The target is a bacterial protein containing a polymerase nucleotidyl transferase domain. The site is mainly one face of a helix and the neighboring strand, a largely nonpolar patch bordered by charged side chains.

Target sequence: MFIHEREALKDVIQALRGRLRGKIVSAHAFGSRVRGSHNEWSDFDLLVIVDGRTTALEKEVIGIIVEEEMKKGLSFAPVVKDIREFELEKRFHTPFYENIVKEGVPL

The starting design is a 73-residue minibinder: MRYEEKARRLGISPLKARKLLRYIRAAGATESDLQRYKKYFPGLSDEDFAELLDVIAIDAGLYDSEERLKRLQ

A model of the two together, with the target as the first chain:
């Protein structure tokens, strides 16, 4: 993943934090674009960990990300998880959690 | 998909229109929620944008495609 792409992703997360103060716990880039094994239309897989996931909060997060996609001309694949849900994945060493640890890029 | 063809006819990148389809699928966005993105489709009239949103909503599965197709005629 190139430096300018990582900076664009950090800008997206900063936009989320600015609009959803106190709700964004952490974020990571992951998937084929981070590995360098890009698919035909290569989205940036984006994990956003939130505190207190509701349908409304998830909709706000994804809506902001869609706006950032429009602004930047990039394509994201957001995954929104509650911090408690992610802690369970950590506790049980799920394949998803292990992948984030192995090759996820903190944003 | 039908939204891709509609987008092309309107001079809109199908990839840009797909972002709206994905918002519907991922988060249950309504057509009302999508109105705020009109500013990212400069040159599209309100009517053309509304028609594009209708086709996107059908492709996203909000409506039966046969019923929506009849309305778009």
């Amino acid at each position: 993943m190139f430096i300018h792409e990582r900076e664009a992703l950090k800008d997206v997360i900063q936009a989320l934090r600015g609009r959803l103060r106190g709700k964004i716990v952490s974020a990571h880039a992951f998937g084929s674009r981070v590995r360098g094994s890009h698919n035909e239309w290569s989205d940036f897989d984006l994990l956003v960990i939130v505190d207190g996931r509701t349908t409304a909060l998830e909709k706000e997060v994804i809506g902001i990300i869609v706006e950032e996609e429009m602004k930047k001309g990039l394509s994201f694949a957001p995954v929104v998880k509650d911090i408690r849900e992610f802690e369970l994945e950590k506790r049980f060493h799920t394949p998803f959690y292990e992948n984030i640890v192995k090759e996820g890029v903190p944003l | 998909m039908r939204y891709e063809e509609k987008a092309r006819r309107l001079g809109i990148s199908p990839l840009k229109a797909r972002k709206l389809l994905r918002y519907i699928r991922a988060a249950g966005a309504t057509e009302s929620d999508l109105q705020r993105y009109k500013k990212y489709f400069p040159g599209l009239s309100d009517e053309d944008f509304a028609e594009l949103l209708d086709v996107i909503a059908i492709d996203a599965g909000l409506y039966d495609s046969e019923e929506r197709l009849k309305r778009l005629q």

Every structure and binding outcome described here is computed rather than measured.

The binder initially engages through its second and third helices. Its Lys16, Lys19, Leu20, Tyr40 and Phe41 surround target Met70, while its Tyr23 lies across target Lys59, Ile62, Gly63 and Val66. Salt bridges reach target Asp43, Lys59 and Glu67. This design is the first running best, and each variant is built on whichever design holds that place.

R18I/K19L is predicted to be neutral for binding. On the second helix, Ile18 gives up the arginine's salt bridge to target Asp43, and Leu19 stays against target Glu69 and Met70 but loses a hydrogen bond to the Leu74 backbone. Binder Leu15 now meets target Gly73, perhaps compensating. The starting design stays.

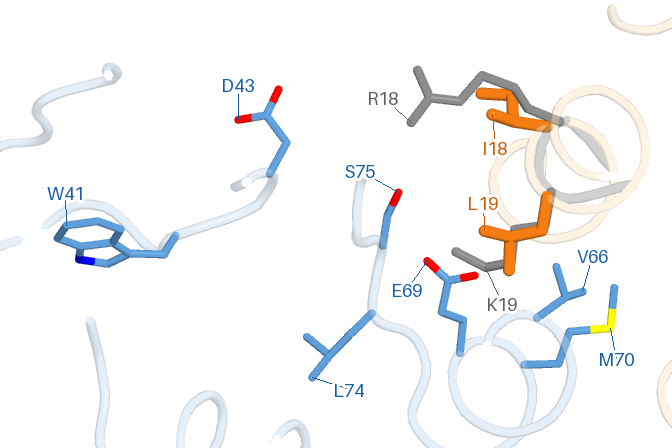
R18I/K19L near target Asp43, Glu69 and Met70, with old side chains gray, new ones orange and target residues blue. Only one of the repeated predictions is pictured each time, with dashes for its possible hydrogen bonds; the discussion ignores those that don't recur across predictions.

The K19L/Y23F variant is modelled as a stronger binder than the running best. Phe23, also on the second helix, keeps the tyrosine's packing without its hydrogen bond to the target Lys59 backbone. Binder Leu19 and Leu15 behave as in the previous variant, and Arg22 loses its salt bridge to target Asp43. A more nonpolar face may suit this patch, though neither substitution is isolated. Both are carried forward.

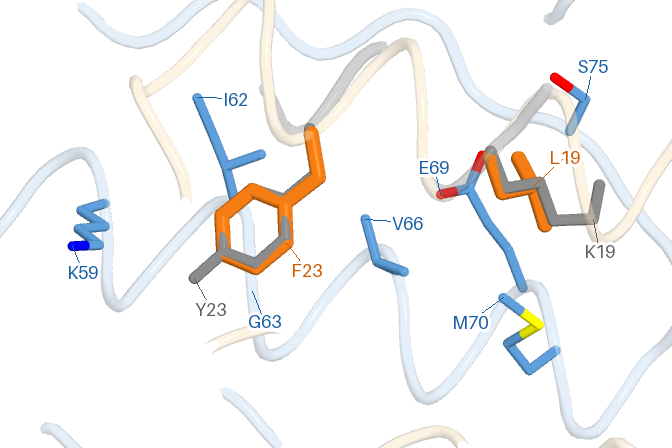
K19L/Y23F with target Lys59, Ile62, Val66 and Met70.

Given A27E/K39N, the variant is expected to fall far short of the running best. No reliable binding arrangement emerges. In the running best, Ala27 sits against target Lys59 and Ile62, and Lys39 on the third helix pairs with target Glu67. Crowding a carboxylate against Ile62 while removing that charge pair could explain the loss.

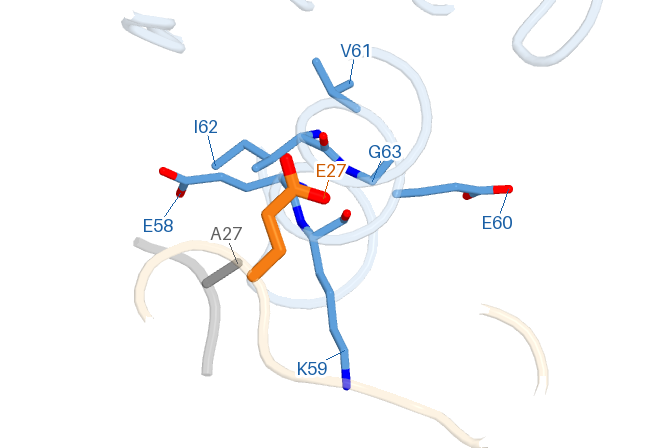
A27E overlaid on the earlier pose, near target Glu58, Lys59 and Ile62.

With K16Y/A29T, the binder is predicted to associate less readily than the running best. Tyr16 still touches target Met70 and adds a hydrogen bond to its backbone, while loop residue 29 loses a marginal contact with target Lys59. Elsewhere, binder Phe23, Ala27 and Asp33 lose packing against target Val66, Ile62 and Lys59, respectively, which may outweigh the gains.

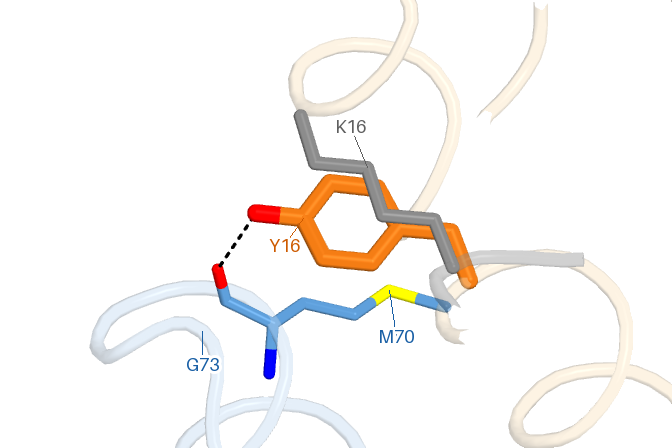
K16Y beside target Met70 and Gly73.

R22K/Y37F is computed to be neutral for binding. Lys22 preserves the arginine's salt bridge to target Glu69 and hydrogen bond to the Phe76 backbone, but not its bond to Ser75. On the third helix, Phe37 keeps the packing against target Val66, Glu67 and Met70 without bonding to the Gly63 backbone. Both lost bonds seem dispensable here, but neither substitution is kept.

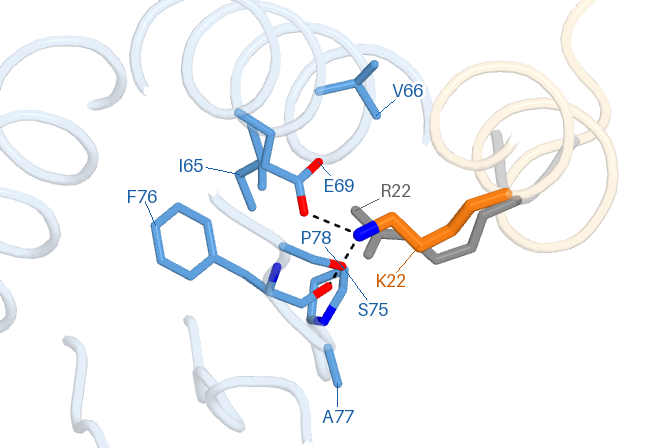
R22K facing target Glu69, Ser75 and Phe76.

The F23V/A27I variant is a much weaker predicted binder than the running best. Of the ring's target partners, Val23 reaches only Val66. Ile27 keeps contact with target Lys59 and Ile62, but binder Asp33 loses its salt bridge to that lysine. Extra bulk one turn away apparently cannot replace the ring.

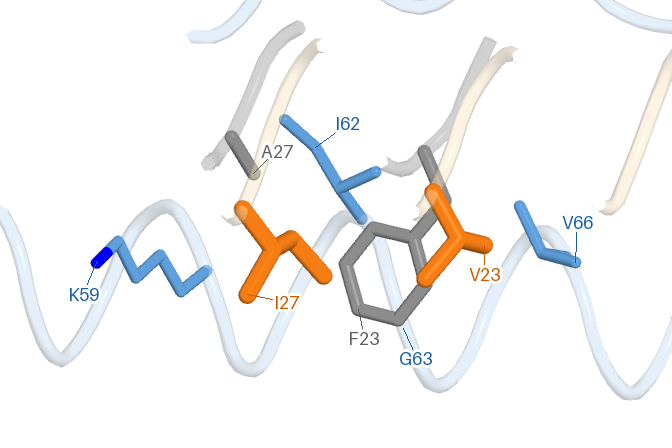
F23V/A27I with target Lys59, Ile62, Gly63 and Val66.

Given R22K/F23Y, the variant is expected to roughly equal the running best, which stays in place. Tyr23 restores the hydrogen bond to the target Lys59 backbone with the same packing, and Lys22 again holds target Glu69 and Phe76 while releasing Ser75. Regaining the hydroxyl brings no evident advantage in this pairing.

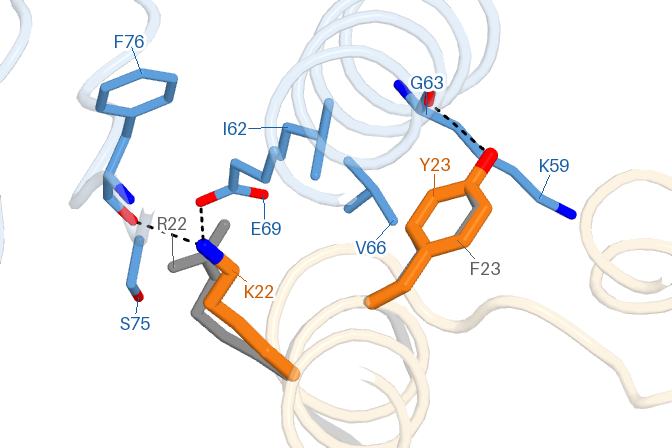
R22K/F23Y with target Lys59, Val66, Glu69 and Phe76.

With R22I/Y37I, the binder is predicted to associate far less readily, and it cannot be placed on the target with confidence. Isoleucine can reproduce neither Arg22's polar links to target Glu69, Ser75 and Phe76 nor Tyr37's broad cover of target Val66, Glu67 and Met70. Either loss could be responsible.

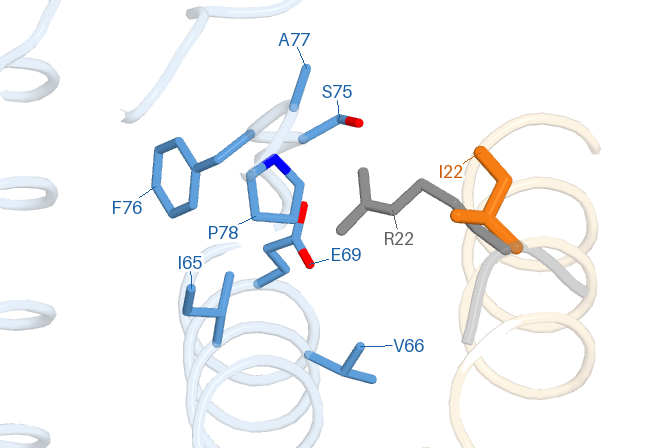
R22I overlaid on the earlier pose, near target Glu69, Ser75 and Phe76.

F23Y/A26L is neutral for predicted binding. Ala26, on the second helix, only grazes target Glu58 and Ile62, whereas leucine reaches target Pro78 on the strand. Tyr23 again bonds to the target Lys59 backbone. The added contacts yield no clear gain, so the pair is set aside.

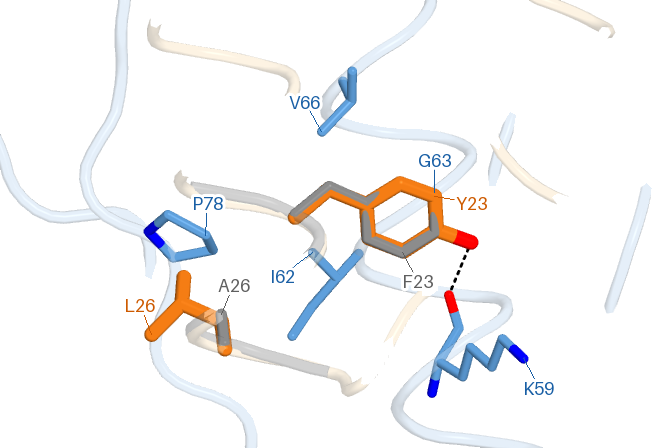
F23Y/A26L near target Lys59, Ile62 and Pro78.

The R22K/A26L variant is predicted to be a stronger binder than the running best. Leu26 now spans target Ile62 and Pro78, plausibly filling a gap that alanine leaves between helix and strand. Lys22 retains the links to target Glu69 and Phe76, and this time Ser75 too. Each substitution has appeared in neutral variants, so the benefit may depend on the combination. Both join K19L/Y23F in the running best.

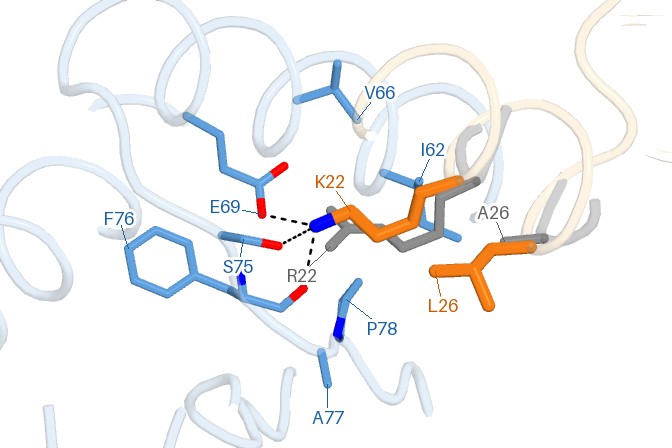
R22K/A26L with target Ile62, Glu69, Ser75, Phe76 and Pro78.

Given L15R/Y37F, the variant is expected to bind far less well than the running best. The binder shifts, and neither new side chain holds a steady contact. Leu15's packing on target Gly73 and Leu74 is gone, as is Tyr37's hold on the target helix. Since Y37F was tolerated earlier, the charge at position 15 is the likelier cause, though it is not tested alone.

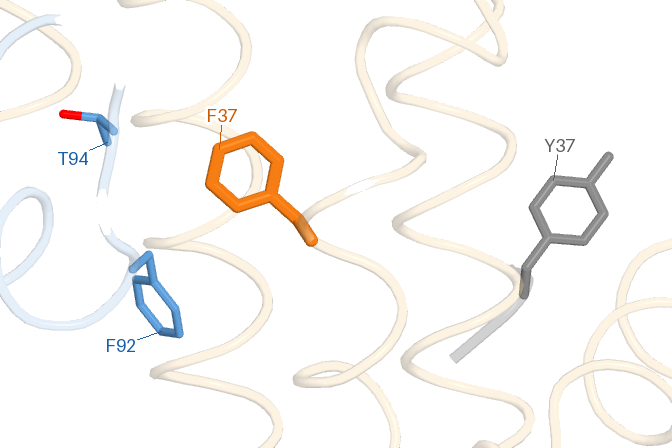
Y37F with the old binder overlaid on the new pose, near target Phe92 and Thr94.

With L19H/A27E, the modelled binder associates much less readily than the running best. His19 keeps the leucine's target partners, but Glu27 leaves target Lys59 and Ile62 for Thr55, and binder Phe23 loses target Val66. Glutamate at position 27 has now accompanied two large losses, suggesting that it fits poorly despite the nearby target lysine.

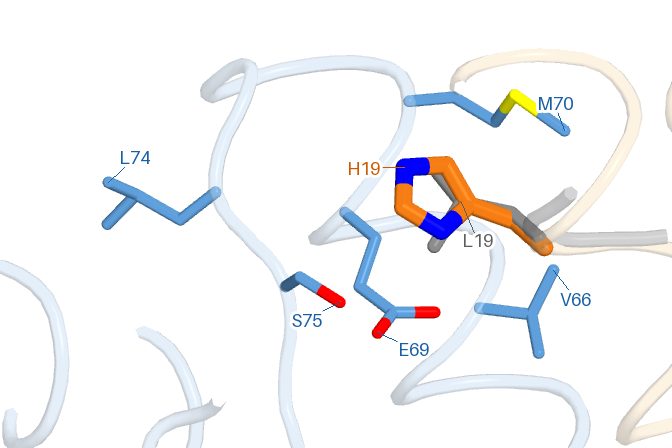
L19H beside target Glu69, Met70 and Ser75.

L19T/F23Y is predicted to be unfavorable for binding. Thr19 gains a hydrogen bond to target Glu69 and trades packing on Ser75 for Val66, while Tyr23 bonds to the target Lys59 backbone. However, binder Leu15 loses target Gly73 and binder Tyr37 loses target Met70. The new polar bonds may not repay the loss of the larger side chain at position 19.

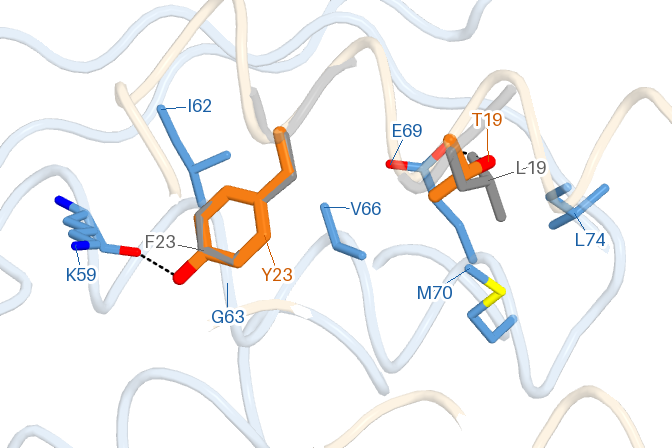
L19T/F23Y with target Lys59, Val66, Glu69 and Met70.

The L15Y/F23W variant is computed to be a far weaker binder than the running best, with no dependable placement. Leu15 rests on the target's Gly73 and Leu74 loop, and Phe23 lies over target Gly63. Both thus approach the target backbone, where larger rings may find no room.

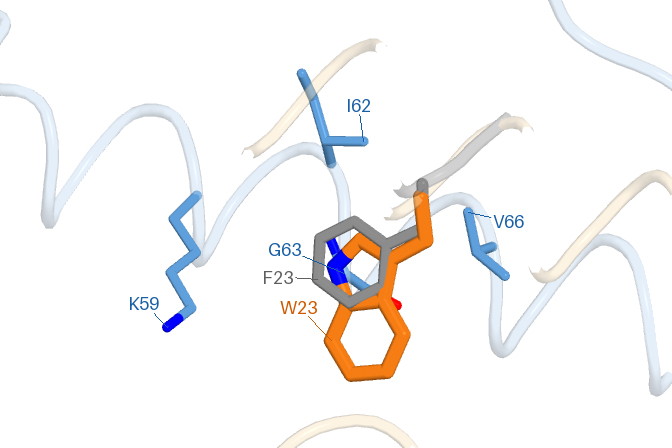
F23W with target Lys59, Ile62, Gly63 and Val66.

Given L19R/R36Y, the variant is expected to about match the running best, and it is not kept. Arg19 preserves packing on target Glu69 and Met70 and bonds to the Leu74 backbone. On the third helix, Tyr36 replaces a salt bridge to target Glu67 with a hydrogen bond and packing, and removes a like charge near the target's own Arg19. The binder's Leu15 and Tyr37 lose the same contacts as with L19T/F23Y, so those losses alone do not explain that earlier decline.

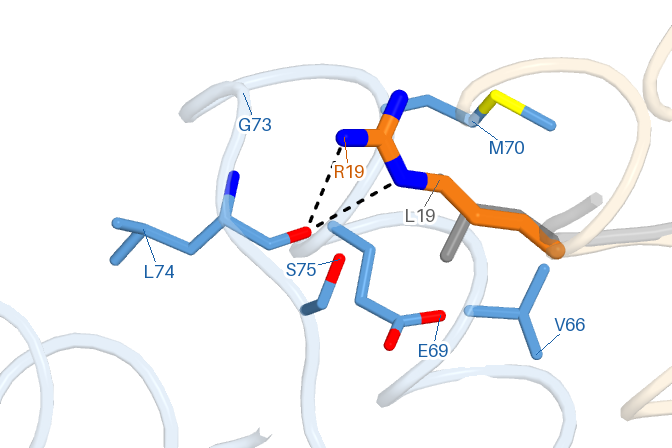
L19R beside target Glu69, Met70, Gly73 and Leu74.

With K22S/A29H, the binder is predicted to associate far less readily than the running best, and no trustworthy complex results. Serine is probably too short to link target Glu69, Ser75 and Phe76 as Lys22 does, and it lacks the charge. Binder Ala29 only brushes target Lys59, but a histidine there could also contribute.

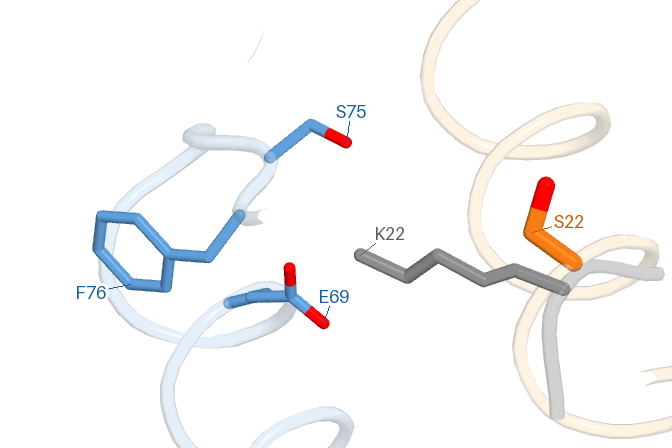
K22S overlaid on the earlier pose, near target Glu69, Ser75 and Phe76.

The best design overall carries K19L/R22K/Y23F/A26L. It has a confidently modelled interface and is predicted to bind far better than the start.

Its sequence: MRYEEKARRLGISPLKARLLLKFIRLAGATESDLQRYKKYFPGLSDEDFAELLDVIAIDAGLYDSEERLKRLQ

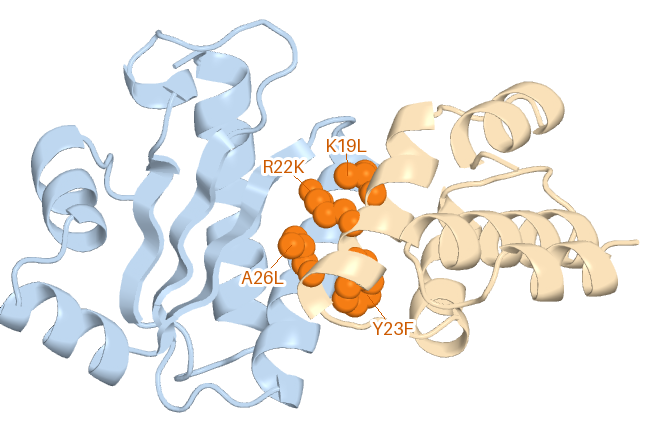
The final complex, with the target pale blue, the binder pale orange and side chains that differ from the start as orange spheres.

The predictions favor a binder that covers the target's Ile62, Val66 and Met70 with closely fitted nonpolar side chains. On the second helix, that means phenylalanine at 23, with tyrosine tolerated in some pairings, leucine at 26 reaching target Pro78, alanine at 27 and leucine at 15. Position 19 suits leucine, though long basic side chains also fit. Position 22 calls for a long positive side chain linking target Glu69 to the strand, with lysine favored alongside Leu26. On the third helix, the best design keeps aromatic rings at 37 and 40, with Asp33 and Lys39 pairing with target Lys59 and Glu67.

The predictions disfavor variants with valine or tryptophan at binder position 23, serine or isoleucine at 22, glutamate or isoleucine at 27, arginine or tyrosine at 15, histidine or threonine at 19, tyrosine at 16, or isoleucine at 37. Because the substitutions come in pairs, individual blame remains an inference. Across these variants, an added hydrogen bond is no assurance of better predicted binding, particularly when the surrounding packing is disturbed.